A tyrosine on a helix of the target, an Smr domain-containing protein, sits at the middle of this binding site, with hydrophobic side chains beside it and glutamates to either side. The binder is an antibody Fv. Structures and changes in binding all come from computer prediction, not measurement.

Target sequence: MSSHILDLHGYRHHEVDLAVENFIYLNQEEMPLTIICGNSEKMLSLVRIVLDRSNAEYYDGEGYEYGQIKVHRLI

Starting design: VH: EVQLQQSGAELVKPGASVKLSCKASGYTFTDKHMHWVKQRPGRGLEWIGRIYPENGITKYNEKFKSKATLTVDKPSSTAYMQLSSLTSEDSAVYYCARDNRSLKSILDYWGQGTTLTVSS VL: QAVVTQESALTTSPGETVTLTCRSSTGAVTTANYANWVQEKPDHLFTGLIGGTSNRLPGVPARFSGSLIGNKAALTITGAQTEDEAIYFCALLYNSLVVFGGGTKLTVL

Modelled complex:
Amino acid sequence: MSSHILDLHGYRHHEVDLAVENFIYLNQEEMPLTIICGNSEKMLSLVRIVLDRSNAEYYDGEGYEYGQIKVHRLI
Amino acid sequence: EVQLQQSGAELVKPGASVKLSCKASGYTFTDKHMHWVKQRPGRGLEWIGRIYPENGITKYNEKFKSKATLTVDKPSSTAYMQLSSLTSEDSAVYYCARDNRSLKSILDYWGQGTTLTVSS
Amino acid sequence: QAVVTQESALTTSPGETVTLTCRSSTGAVTTANYANWVQEKPDHLFTGLIGGTSNRLPGVPARFSGSLIGNKAALTITGAQTEDEAIYFCALLYNSLVVFGGGTKLTVL
């Protein structure tokens, strides 16, 4: 697993908040970062909550990248 | 090579403020967060907060939000911590330390510490 | 508020293997906590040893290694040396906030 990818497969929903916030803090130098949420709209929404709170610039993956969120910048 | 040179010891009276400095050299100052840490004998280490010199954004330990203010001066590659309304509980050694996020290190290189004594 | 707990003191001998541990009050320590280890030697000399659970920092002797063991972060010194006598702190990351353990005084006799 590279330092620019966080794969949330197997994470329980209550673990996501800490993991995402720690990941984006410690891996800022490796942006753009990829957060793999799988086919779970609930997981995507939990990740967006953390990213919004952190003032991150991010975009949803499309097509075969559905279920990924790409983080380009923190402000 | 990497050096964090902290300002000299301070003796101050209760109620005053003090501004401690940490001058960085040997790396690009704006690339790494600077953290501040408090050490009192027998009480271990307490994380005060950090600042990202590129944009001045800070994060604080809640315990220190009303006590400490972190700033930087980019041209001089210097980080500052101002401590306000000093009491004897603020007597400690204070360190600056930088992160190294490529190795996921929060505190890879440390300054030599500044001793603050608050005495009436 | 998370509490990070370490052994207060450990004693070892030159050439022995010793393991220091770092426990979180909130549950198992995982790679998501990005455990760090730092060493304090006399006259307030602090040096980072391990970042991100297991990443040995440049210049740190190979005898130092970091891992996760039994829901804790661990620092293992394989073949301890007399100069390893020091205080060792772990730090864990909680929502980008840093919490230090209480420190372990390692004596090498």

Heavy and light chain residues carry the prefixes H: and L:, while target residues have none. Numbering is sequential along each chain. At the start, both chains surround Tyr25, light chain loops meet Asn22, and basic heavy chain residues pair with Glu21, Glu29 and Glu30. Each round modifies the incumbent, the best design so far.

## Round 1

What does H:Asp31His/H:His33Tyr/H:Arg101Met do in CDR-H1 and CDR-H3?

Result: The modelled interaction gets much weaker, and no reliable pose emerges. In the incumbent, H:Asp31 grazes Glu29, H:His33 rests on Tyr25, and H:Arg101 lies against Leu26 and forms a salt bridge with Glu29. Crowding at Tyr25 or the lost charge could matter, but the mutations cannot be separated.

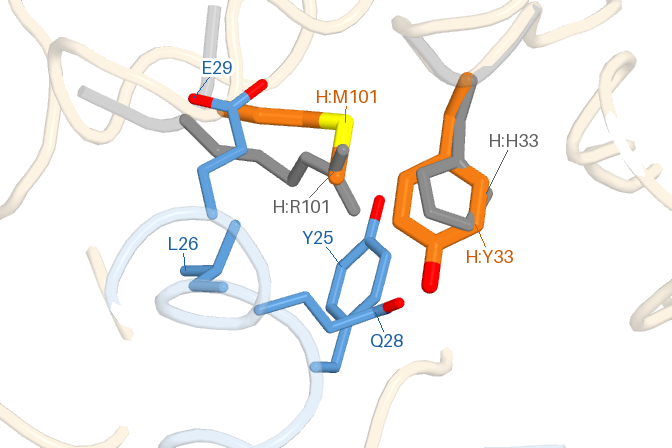
H:Arg101Met and H:His33Tyr are overlaid on the earlier pose, with old side chains gray, new ones orange and target residues Tyr25, Leu26, Gln28 and Glu29 blue. The close-ups each come from a single predicted structure, whose polar contacts are dashed; the text follows the consensus of the predictions, so the two can differ.

## Round 2

How does H:Lys104Trp fare in CDR-H3?

Result: The predicted effect is positive, and this becomes the incumbent. The lysine makes a hydrogen bond to Asn27 and a salt bridge with Glu30. Tryptophan gives up the bridge, still bonds to Asn27, and adds packing against Met1, Ser3, Leu26 and Asn27. Covering this partly hydrophobic patch with a broad ring seems worth more than the charge pair.

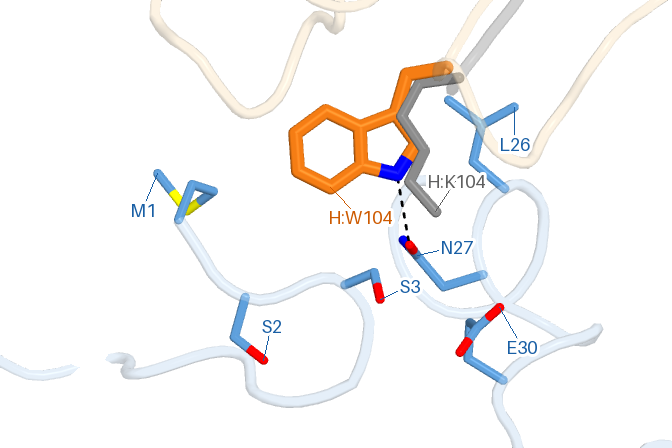
H:Lys104Trp is shown with Met1, Ser3, Leu26, Asn27 and Glu30.

## Round 3

What follows from H:Arg101Gly, which removes a CDR-H3 side chain?

Result: The mutation is expected to help and is carried forward. Arginine's packing on Leu26, Gln28 and Glu29 gives way to a backbone hydrogen bond with Glu29. H:Lys32 takes over the Glu29 salt bridge and H:His33 gains a hydrogen bond to Gln28, although L:Tyr34 loses its bond to Asn27 and L:Tyr94 its packing on Leu18. Glycine's small size or flexibility may let CDR-H1 settle closer.

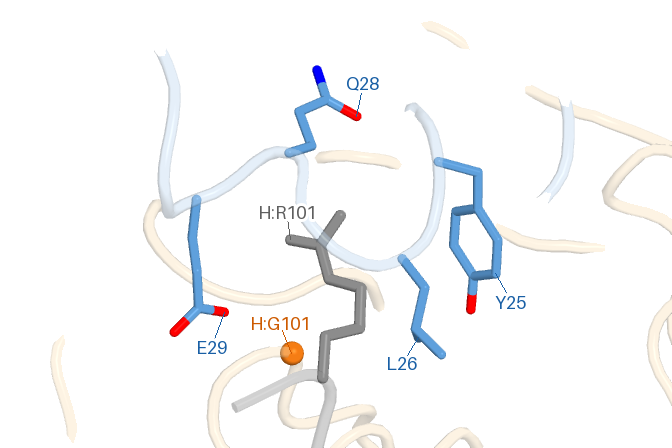
H:Arg101Gly appears beside Tyr25, Leu26, Gln28 and Glu29.

## Round 4

Does L:Val29Ile in CDR-L1 change anything?

Result: The predicted effect is about neutral, so the incumbent stays. Neither residue makes lasting contact with the target, which probably explains why the extra carbon matters little.

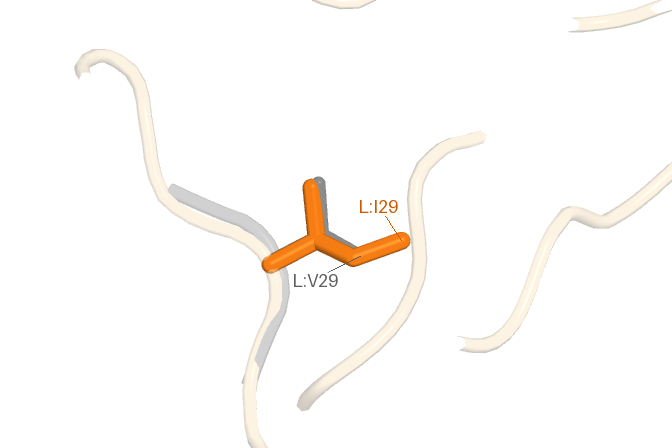
L:Val29Ile is shown, with no target residue near enough to draw.

## Round 5

What happens with H:Gly101Asp in CDR-H3?

Result: It is computed to be highly unfavorable, leaving no dependable pose. Aspartate would put a negative charge where glycine's backbone bonds to Glu29. Repulsion is plausible, as is a loss of room or flexibility.

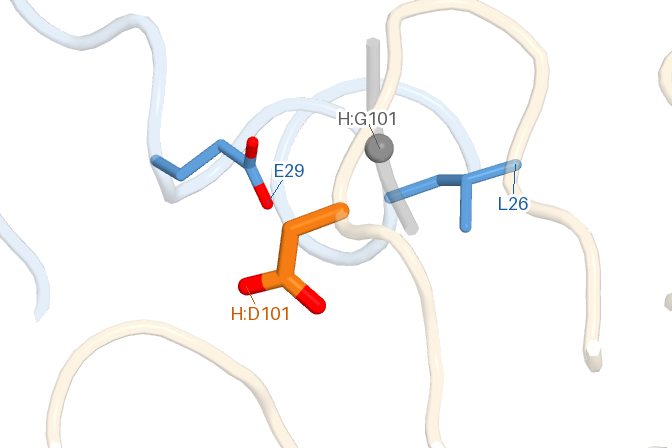
H:Gly101Asp is laid onto the earlier pose near Leu26 and Glu29.

## Round 6

What does L:Ser96Ala do in CDR-L3?

Result: The modelled interaction is essentially unchanged, and the mutation is not kept. Alanine preserves the backbone bond to Asn22 and the packing on Tyr25, so the serine hydroxyl appears dispensable. Elsewhere, H:Ile57 leaves Ile75 and L:Asn95 loses its bond to Asp17, at no evident cost.

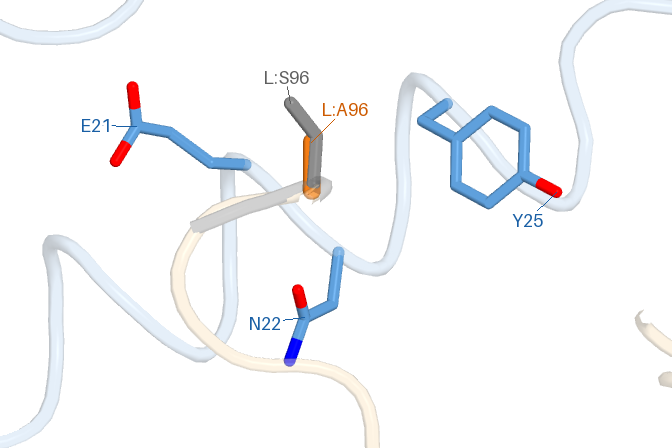
L:Ser96Ala is drawn with Glu21, Asn22 and Tyr25.

## Round 7

How does the polar swap L:Leu93Asn play out in CDR-L3?

Result: The predicted effect is strongly negative, and the pose becomes uncertain. Leucine nestles against Asn22, Tyr25 and Leu26 while its backbone bonds to Asn22. A polar amide is probably a poor substitute in this largely hydrophobic spot.

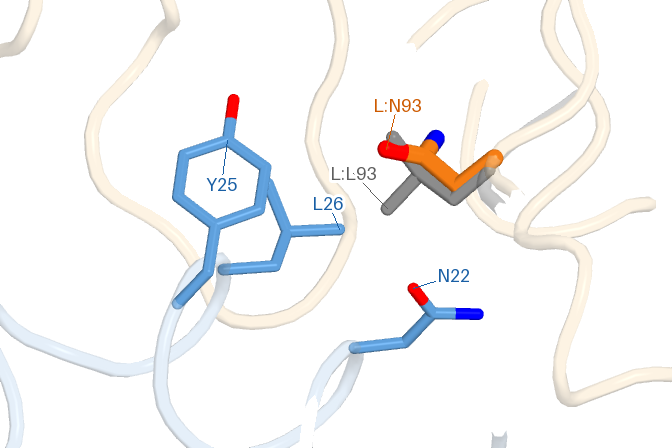
L:Leu93Asn is superimposed on the earlier pose with Asn22, Tyr25 and Leu26.

## Round 8

And L:Leu93Met, a hydrophobic swap at the same position?

Result: The modelled interaction gets far weaker. Methionine keeps leucine's contacts, though H:His33 loses its bond to Gln28 and H:Ile57 its packing on Ile75. These losses do not clearly explain so large a drop. Taken with round 7, the outcome suggests that leucine's branched shape matters as well as its hydrophobicity.

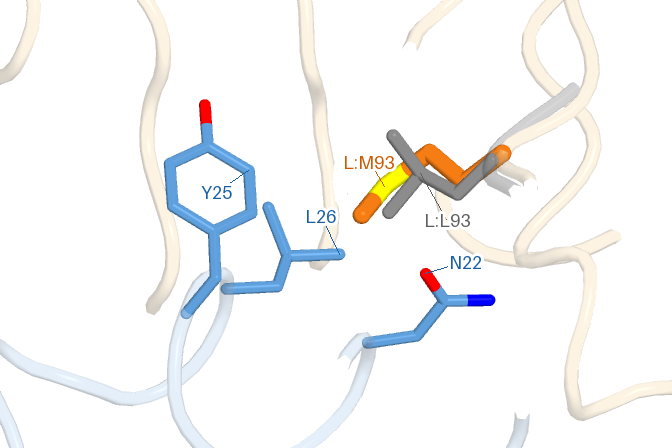
L:Leu93Met is shown against Asn22, Tyr25 and Leu26.

## Round 9

What comes of H:Lys59Ala in CDR-H2?

Result: It is expected to hurt badly, and the binder cannot be placed reliably. Lysine forms a salt bridge with Glu21 that alanine cannot make. Since this is the only mutation, that pairing looks important.

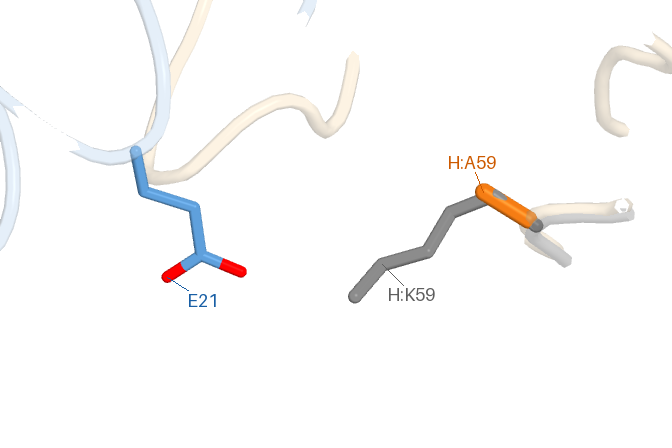
H:Lys59Ala is overlaid on the earlier pose beside Glu21.

## Round 10

How does H:Asp99Tyr/L:Tyr34Asp/L:Tyr94Arg fare across CDR-H3, CDR-L1 and CDR-L3?

Result: The combination is computed to be very unfavorable, with no trustworthy pose. In the incumbent, H:Asp99 hydrogen-bonds to Tyr25, L:Tyr34 covers Asn22, Phe23 and Leu26, and L:Tyr94 brushes Leu18 and Asn22. Bulk at Tyr25 or charge against hydrophobic surface could each be responsible.

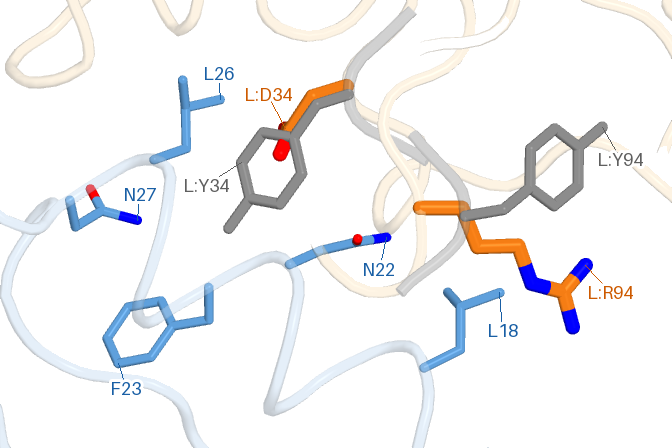
L:Tyr34Asp and L:Tyr94Arg are laid onto the earlier pose with Leu18, Asn22, Phe23, Leu26 and Asn27.

## Round 11

What about H:His35Tyr/H:Asn55Tyr/L:Ser96Gly, in CDR-H1, CDR-H2 and CDR-L3?

Result: The modelled interaction weakens sharply, and no convincing pose remains. H:His35 supplies a hydrogen bond to Tyr25, L:Ser96 meets Tyr25 and Asn22, and H:Asn55 only skims Gln28 and Leu74. Reshaping the pocket around Tyr25 is a possible cause, though no mutation is isolated.

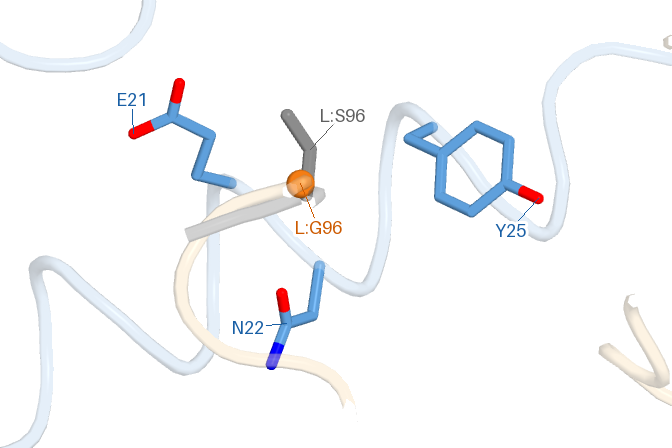
L:Ser96Gly is superimposed on the earlier pose near Glu21, Asn22 and Tyr25.

## Round 12

What does H:Tyr52Trp/H:Gly101Arg/L:Tyr34Asp do in CDR-H2, CDR-H3 and CDR-L1?

Result: The predicted effect is heavily negative, without a settled pose. The set enlarges a ring resting on Gln28, reverses round 3 at Glu29, and removes the ring covering Phe23 and Leu26. L:Tyr34Asp also appears in round 10, making it a suspect, but it is never tested alone.

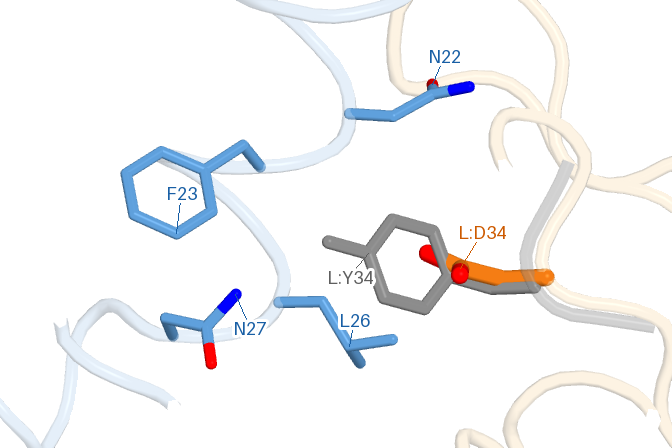
L:Tyr34Asp is overlaid on the earlier pose with Asn22, Phe23, Leu26 and Asn27.

## Round 13

What is the effect of H:Ser105Pro in CDR-H3?

Result: It is expected to hurt greatly, and the pose is no longer well defined. Serine has only glancing contact with Leu26, too little to explain this. Proline restricts the backbone and may distort the loop that presents H:Trp104.

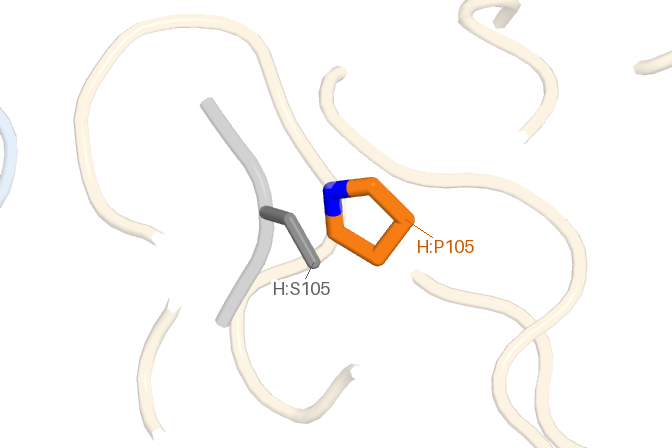
H:Ser105Pro is shown, with no target residue within drawing range.

## Round 14

How does an aromatic ring fare with H:Gly101Tyr?

Result: The modelled interaction becomes much weaker. Tyrosine packs against Leu26, Gln28 and Glu29, and the light chain gains contacts with Met1, Leu18 and Asn27. However, the backbone bond to Glu29 goes, H:Lys32 stops packing on Glu29, and H:His33 loses Gln28. Like arginine, tyrosine seems to obstruct the fit that glycine allows.

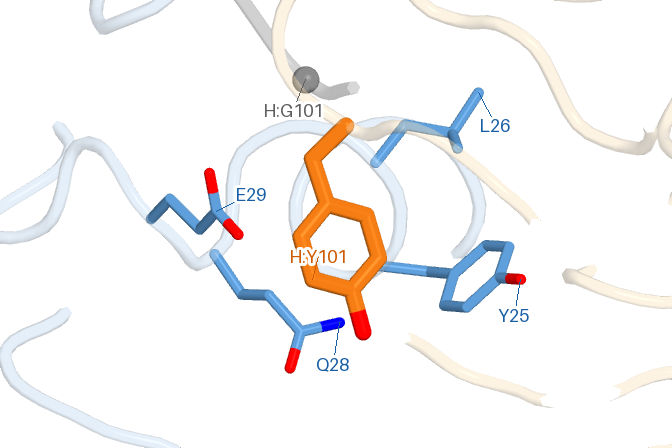
H:Gly101Tyr appears with Tyr25, Leu26, Gln28 and Glu29.

## Round 15

What follows from H:Lys32Thr/H:Arg50His/L:Asn95Tyr in CDR-H1, CDR-H2 and CDR-L3?

Result: The set is computed to be strongly unfavorable. Threonine loses the Glu29 salt bridge, and histidine does not keep arginine's hold on Tyr25. Tyrosine retains the backbone bond to Asn22 but trades hydrogen bonds to Asp17 and Glu21 for packing. H:Ile57 also leaves Ile75. How the cost divides among these losses is unknown.

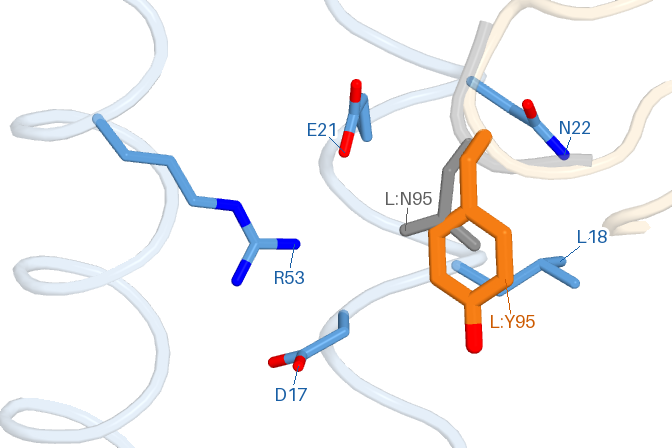
L:Asn95Tyr is drawn with Asp17, Leu18, Glu21, Asn22 and Arg53.

## Round 16

What does H:His33Phe do in CDR-H1?

Result: The predicted effect is large and negative, with no credible pose. Histidine packs on Tyr25 and Gln28 and hydrogen-bonds to the latter. Phenylalanine is larger and cannot make that bond, so a compact polar ring seems preferred. Tyrosine here in round 1 fits that reading, though it came with other mutations.

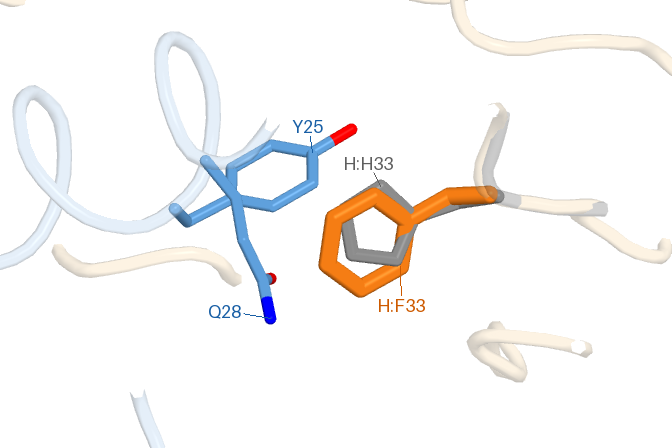
H:His33Phe is laid onto the earlier pose beside Tyr25 and Gln28.

## Round 17

How does H:Ser102Lys/H:Leu103Asn/L:Val29Ile fare in CDR-H3 and CDR-L1?

Result: The modelled interaction gets stronger, making this the incumbent. Where serine only grazes Glu29 and Glu30, H:Lys102 forms a salt bridge with Glu30, a pairing given up in round 2. L:Tyr94 also packs on Leu18 again. The other mutated positions make no lasting target contact, and L:Val29Ile alone is about neutral. The bridge is a plausible explanation, but its effect cannot be separated from that of H:Leu103Asn.

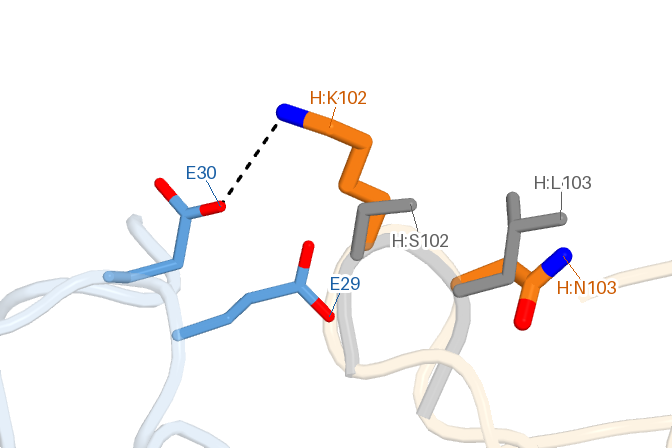
H:Ser102Lys and H:Leu103Asn are shown with Glu29 and Glu30.

## What the target wants

The best design carries H:Arg101Gly/H:Ser102Lys/H:Leu103Asn/H:Lys104Trp/L:Val29Ile. Its predicted interaction is far stronger than the starting design's, with a confidently modelled interface.

Final design: VH: EVQLQQSGAELVKPGASVKLSCKASGYTFTDKHMHWVKQRPGRGLEWIGRIYPENGITKYNEKFKSKATLTVDKPSSTAYMQLSSLTSEDSAVYYCARDNGKNWSILDYWGQGTTLTVSS VL: QAVVTQESALTTSPGETVTLTCRSSTGAITTANYANWVQEKPDHLFTGLIGGTSNRLPGVPARFSGSLIGNKAALTITGAQTEDEAIYFCALLYNSLVVFGGGTKLTVL

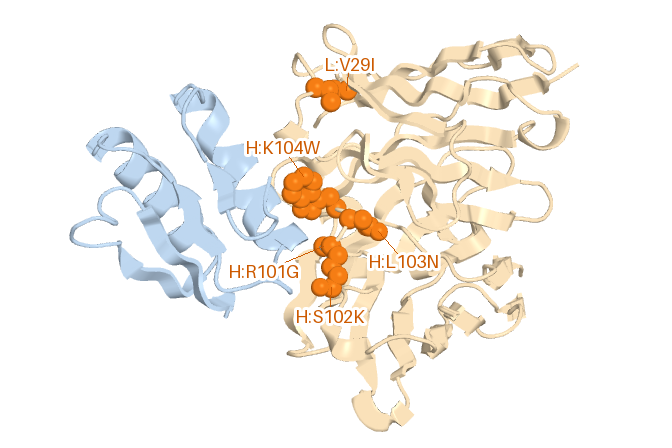
The whole complex shows the target in pale blue, the binder in pale orange and side chains that differ from the start as orange spheres.

The predictions favor a close-fitting pocket around Tyr25, with hydrogen bonds from H:His35 and H:Asp99 and packing from H:His33, H:Arg50, L:Leu93 and a small residue at L:96. Single mutations particularly support the polar ring of H:His33 and the branched shape of L:Leu93. Light chain backbone groups hold Asn22, while L:Asn95 bonds to Asp17 and Glu21. Aromatic rings suit the surface around Leu26: H:Trp104 toward Met1 and Asn27, and probably L:Tyr34 toward Phe23.

At the acidic edges, the predictions favor lysines at H:32 for Glu29, H:102 for Glu30, and H:59 for Glu21, the last being the only one of these tested alone. Position H:101 does best as glycine. They argue against bulk or negative charge there, proline at H:105, and added packing that displaces the site's hydrogen bonds.